User: How does this 71-residue minibinder sit on its target, the cell division protein DedD?

Target: MRKSWDEYFLDIADVVATRSTCNKLAVGCVIVKERAIVSTGYNGSIQGHEHCTEVGCLLNEQGRCIRTIHAEQNAIIHARRNEIQGATAYVTHEPCETCSKLLNQAGVRRIVFSHPYKNERNRVFLQGVEVVHLARE

Starting binder: SEFAAYLDALSPEQREAVRAQVRIDNRESGGKMTWLELFQSAMRANGLEYDGELDPADIVLFMLEAFREDQ

Expert: All structures and binding outcomes here are computed predictions, not measurements. The binder's loop at G30 to T34 follows target H78 to N82, largely through backbone hydrogen bonds. On binder helix 3, W35 rests against target I76, I77, R81 and A106. Helix 4 lays P56, A57 and V60 across a patch that includes target Q73, I76, I77 and L102, while binder N26 and F67 both touch target R81. This design is our first baseline.

User: Is the V60I mutant better, worse or the same for binding?

Expert: Far better, by prediction. Valine touches target I76 and L102; isoleucine keeps both and also reaches Q73 and I77. Its extra carbon probably fills spare room in this mostly hydrophobic patch. V60I joins the baseline.

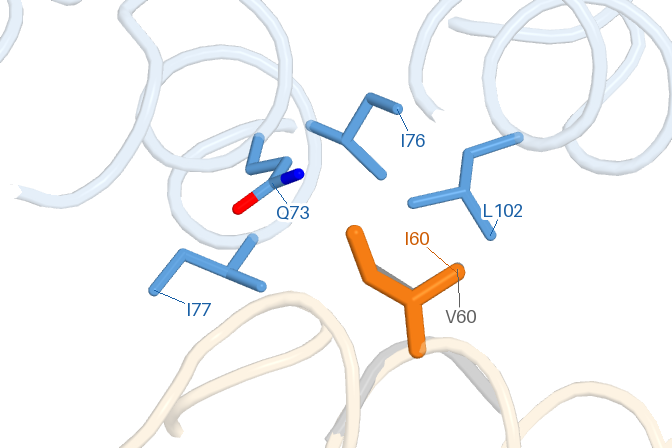
V60I beside target Q73, I76, I77 and L102, with the old side chain gray, the new one orange and target residues blue. Dashes in these pictures mark polar contacts in a single prediction; the description keeps to bonds found in a majority of the models.

User: Is G52H favourable or unfavourable?

Expert: Neither; it is predicted to be neutral. The loop glycine only grazes target H49, and histidine finds no lasting partner, so the added ring seems to contribute little. The baseline keeps glycine.

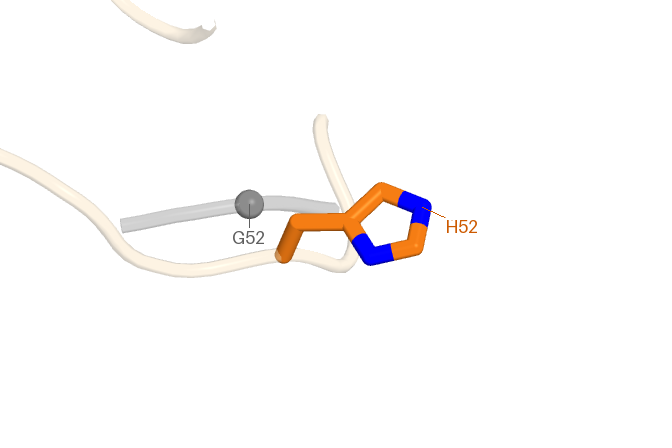
G52H, with no target residue close enough to be drawn.

User: How would you categorise the effect of I60S on affinity?

Expert: Strongly affinity-reducing, in the prediction. Isoleucine nestles among target Q73, I76, I77 and L102, whereas the serine mutant cannot be placed reliably. A small polar side chain presumably leaves that patch unfilled. I60 stays.

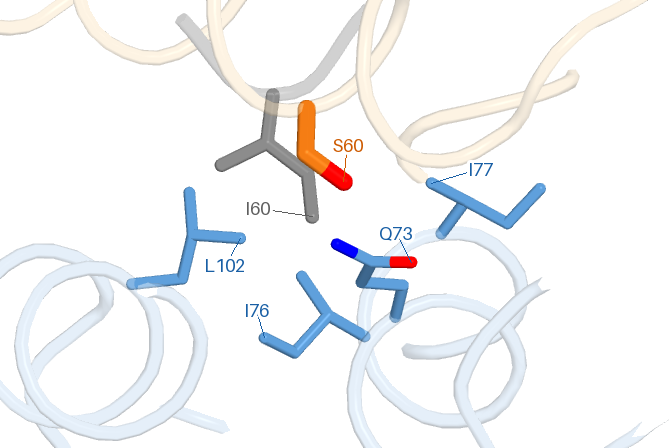
I60S with target Q73, I76, I77 and L102.

User: Does I60T bind more tightly or more loosely than the baseline?

Expert: Much more loosely, as modelled. Of isoleucine's target partners, threonine retains only L102. It is branched like valine and isoleucine, so size and hydrophobicity appear to matter beyond branching alone. The swap is dropped.

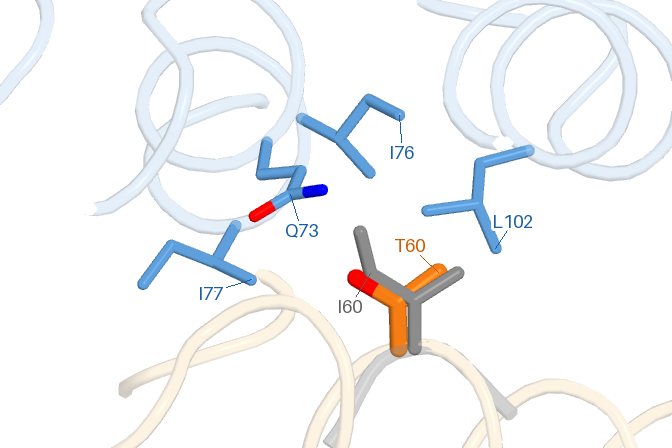
I60T with target Q73, I76, I77 and L102.

User: Is G31R better, worse or the same?

Expert: Predicted binding is worse. The loop glycine's backbone hydrogen-bonds to those of target R81 and N82, while arginine merely brushes R80 and N82. Binder N26, G30 and M33 lose contacts too, although binder D70 gains a salt bridge to target R81. Glycine may permit a loop shape that arginine disturbs, and it stays.

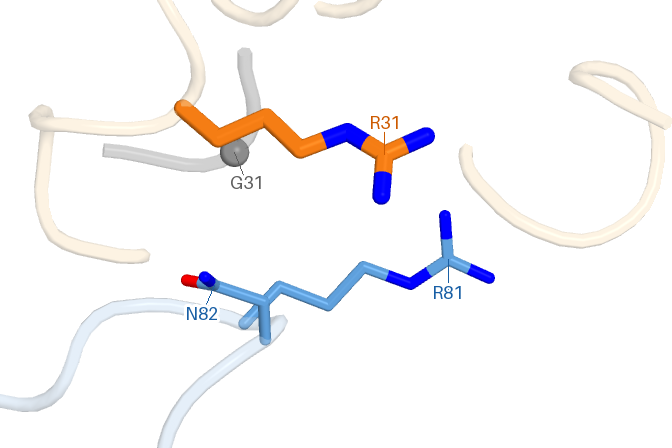
G31R near target R81 and N82.

User: Would L54Y be favourable or unfavourable?

Expert: It looks neutral in the prediction. The binder's loop leucine leans on target I46, and tyrosine only skims I46 and I77. The larger ring apparently finds no snug fit, and the baseline is unchanged.

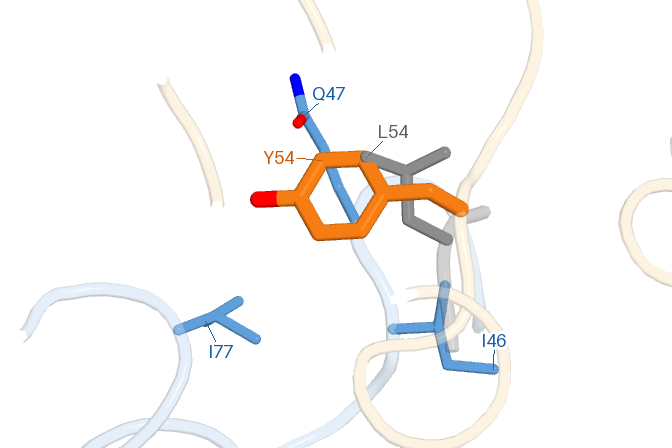
L54Y near target I46, Q47 and I77.

User: Which affinity category fits G30S+F67D?

Expert: Affinity-reducing, as computed. Binder position 30 loses its backbone hydrogen bond to target N82. On helix 4, position 67 trades packing against target R81 for a salt bridge. Binder L38 and M63 also come against that arginine, but binder G31 loses its bond to target N82, and binder L36 leaves target H78. Either swap could be responsible, and neither is kept.

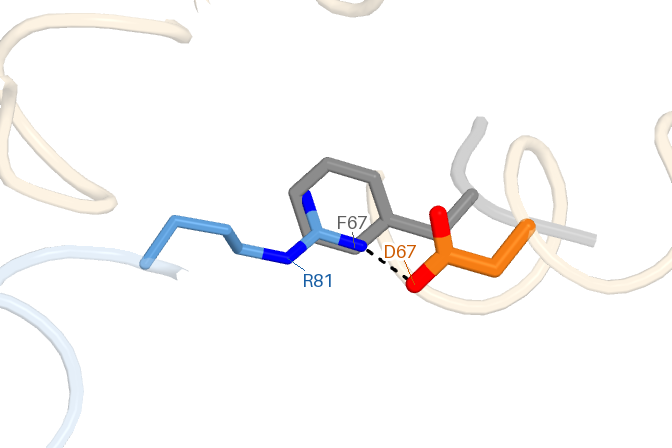
F67D beside target R81.

User: Does F67L alone tighten or loosen binding?

Expert: It is expected to loosen it. Leucine still touches target R81 and even adds a backbone hydrogen bond to it, so the contacts don't explain the loss. Perhaps a flat ring suits the arginine better. F67 remains.

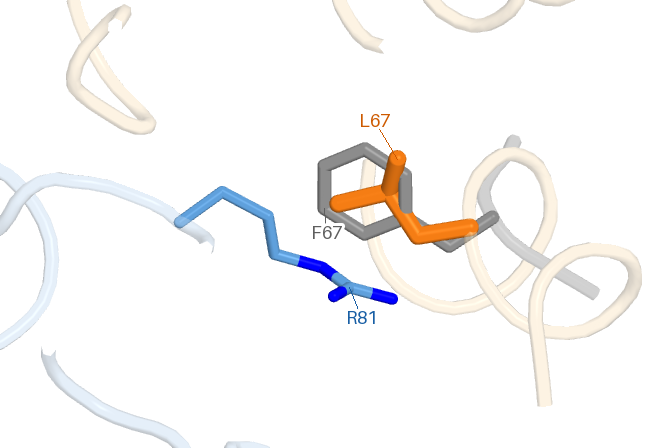
F67L beside target R81.

User: Is N26D better than the baseline, worse or the same?

Expert: Better, by prediction. On binder helix 2, asparagine rests against target R81. Aspartate preserves that contact and adds a salt bridge, probably helping by supplying a complementary charge with little change of shape. Binder L38 also meets target R81, while binder L36 leaves target H78. The baseline becomes N26D+V60I.

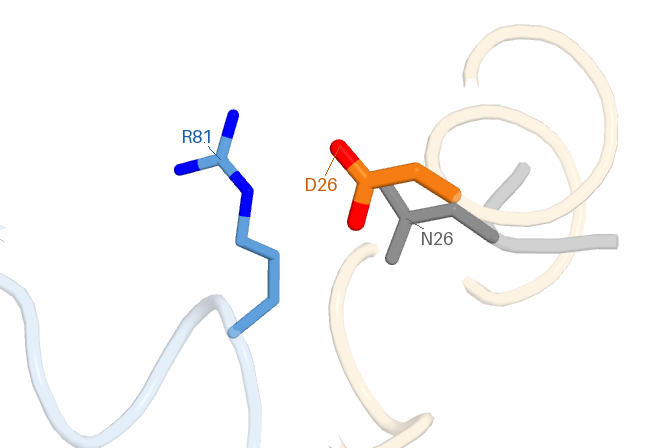
N26D beside target R81.

User: Is D25N+D26H favourable or unfavourable?

Expert: Unfavourable, as modelled. Binder position 25 has no stable target partner before or after. Histidine at 26 still touches target R81 but gives up the salt bridge. Binder G31 loses its backbone bonds to target R81 and N82, and binder L38 leaves that arginine, though binder L36 regains target H78. The missing salt bridge is a plausible cause, but the swaps aren't tested separately. Both are dropped.

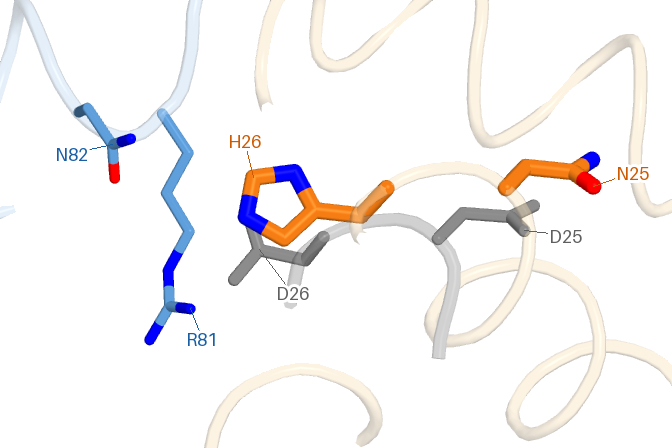
D25N+D26H near target R81 and N82.

User: How would you categorise W35Y?

Expert: Sharply affinity-reducing, according to the prediction. Tryptophan contacts target I76, I77, R81 and A106, and its backbone bonds to those of I77 and A79. Tyrosine keeps only the packing with I77 and R81, and binder L38 slips off target R81. The smaller ring seems unable to fill the site and seat the backbone. W35 stays.

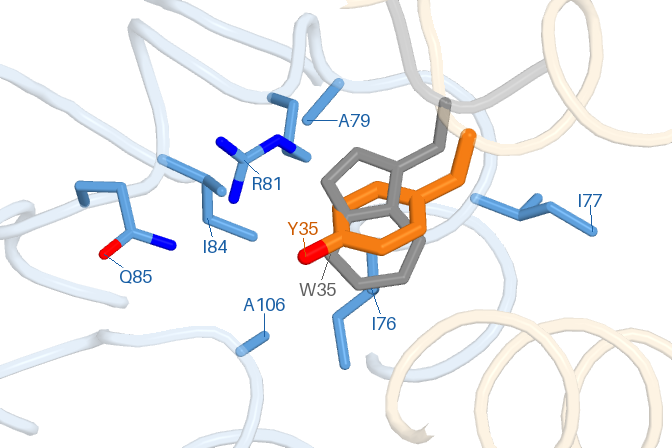
W35Y among target I76, I77, A79, R81 and A106.

User: Does K32N bind more tightly or more loosely?

Expert: Neither; it is expected to bind about as well. This loop position exchanges a backbone hydrogen bond to target R80 for a hydrogen bond to target N82, which also gains a bond from binder G31. The changes may roughly cancel. The baseline keeps lysine.

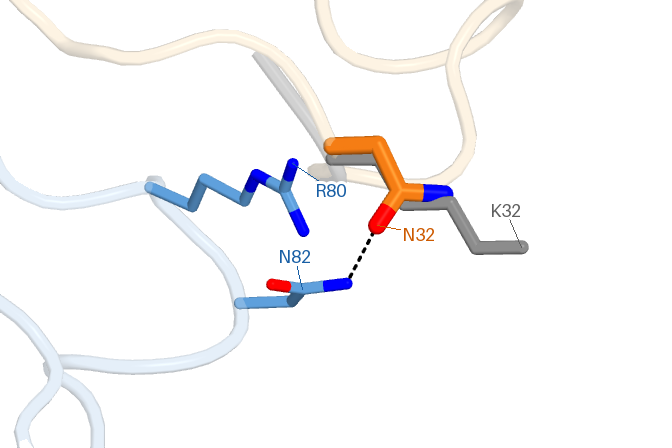
K32N near target R80 and N82.

User: Is W35D better, worse or the same?

Expert: Far worse, by prediction. No dependable bound arrangement emerges, so its contacts can't be described. Aspartate probably removes the broad surface covering target I76, I77 and A106, and nearby R81 apparently cannot make a negative charge worthwhile here. Tryptophan is retained.

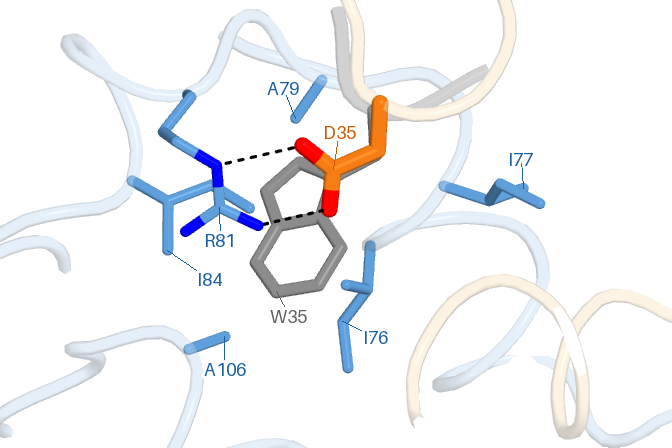
W35D among target I76, I77, A79, R81 and A106.

User: Is L38V favourable or unfavourable?

Expert: Very unfavourable, as computed. Leucine on binder helix 3 reaches target R81; the shorter valine makes no lasting target contact, and binder D26 stops packing against that arginine. These changes hardly explain so large a loss. Valine's poorer fit in helices, or altered packing within the binder, may contribute. L38 stays.

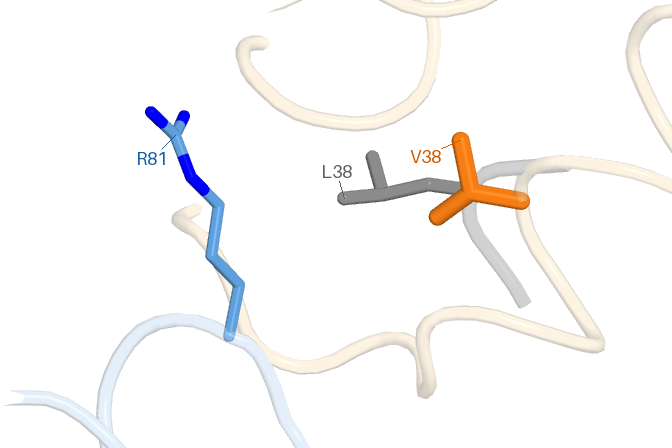
L38V near target R81.

User: Does P56E enhance affinity, reduce it or leave it alone?

Expert: It greatly reduces predicted affinity. Proline, early in binder helix 4, sits against target I69, Q73 and I77. Glutamate loses I69 but touches and hydrogen-bonds to target N74. Binder E53 and I59 gain contact with target I46 and I77 respectively, while binder I60 loses target I77 and binder L38 loses target R81. The new bonds may not repay the cost of replacing a rigid nonpolar ring with a flexible, charged chain. Proline stays.

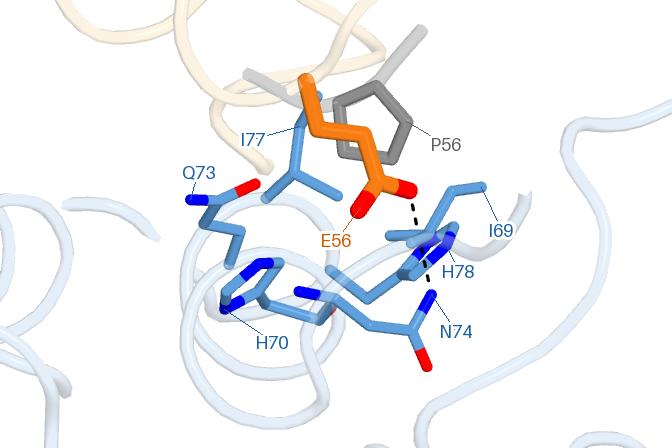
P56E among target I69, Q73, N74 and I77.

User: Does I24R+A57H bind more tightly or more loosely?

Expert: More tightly, as modelled. Alanine at binder position 57 touches only target Q73, whereas histidine extends to T98 and L102 as well. Position 24, on binder helix 2, has no persistent target contact either way. Binder E53 gains target I46, and binder L38 leaves target R81. Histidine's wider reach is a plausible explanation, but neither swap is isolated. Both join the baseline.

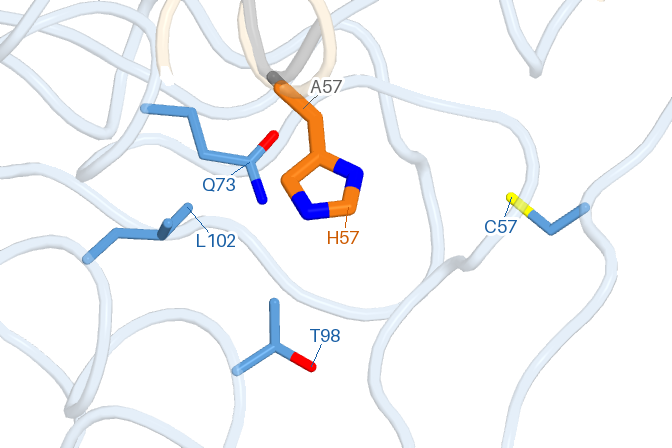
A57H near target Q73, T98 and L102.

User: Is F67W better, worse or the same?

Expert: Predicted binding is worse. Either ring lies against target R81, but with tryptophan, binder D26 stops packing on that arginine and binder H57 loses target T98. The extra bulk may shift how the binder sits. F67 is kept.

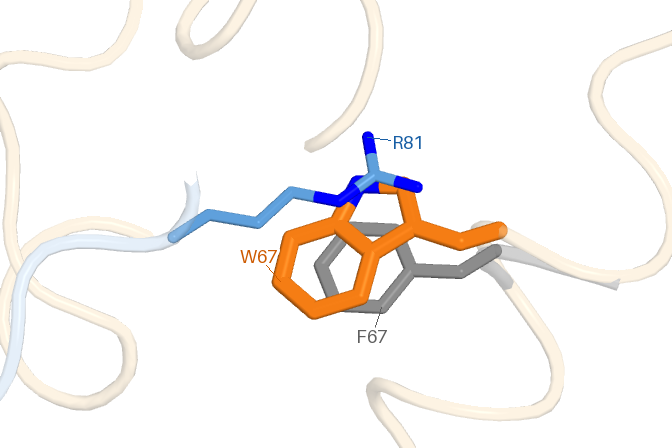
F67W beside target R81.

User: Is T34W+I60F favourable or unfavourable?

Expert: Highly unfavourable, by prediction. In the baseline, the binder's loop residue T34 lies along target H78, A79 and R80, and binder I60 meets target Q73, I76, I77 and L102. The mutant has no trustworthy placement. Either large ring could crowd the interface, and their effects can't be separated. Neither is kept.

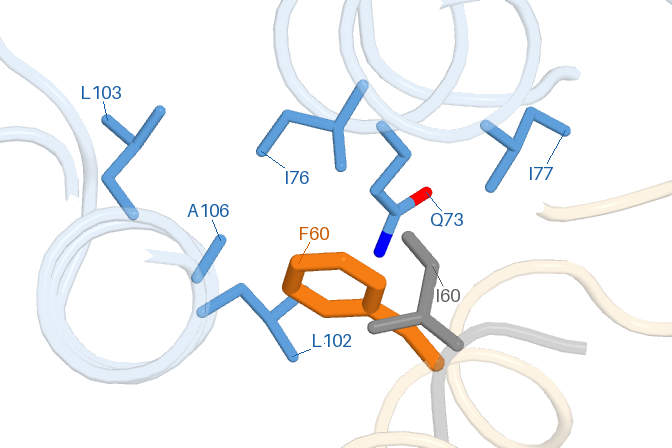
I60F among target Q73, I76, I77 and L102.

User: Which design comes out best overall?

Expert: I24R+N26D+A57H+V60I, which is predicted to bind far better than the start, with a confidently modelled interface.

Its sequence is: SEFAAYLDALSPEQREAVRAQVRRDDRESGGKMTWLELFQSAMRANGLEYDGELDPHDIILFMLEAFREDQ

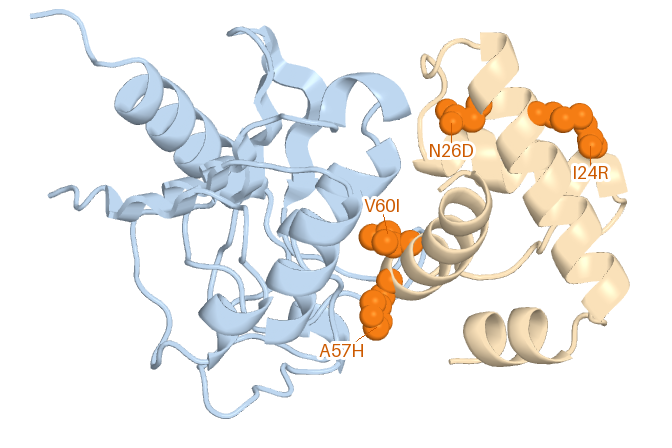
The whole final complex, with the target pale blue, the binder pale orange and side chains that differ from the start as orange spheres.

User: What does this target want from a binder?

Expert: The predictions favour closely fitted hydrophobic side chains around target I76, I77 and L102: tryptophan at binder position 35, isoleucine at 60 and proline at 56. Smaller or more polar replacements fare much worse. Histidine at 57 extends coverage to target T98, though its support comes only in company with I24R.

Around target R81, they favour aspartate at binder position 26 for a salt bridge, and phenylalanine at 67 over leucine or tryptophan. Leucine is preferred to valine at 38, possibly for the binder's own structure.

Along target R80 to N82, they favour preserving the binder loop's backbone hydrogen bonds, with glycine at 31 and perhaps at 30. The swaps at binder positions 32, 52 and 54 make little difference. The predictions argue against adding bulky rings at 34 and 60 together, and against sacrificing well-fitted packing merely to gain a hydrogen bond.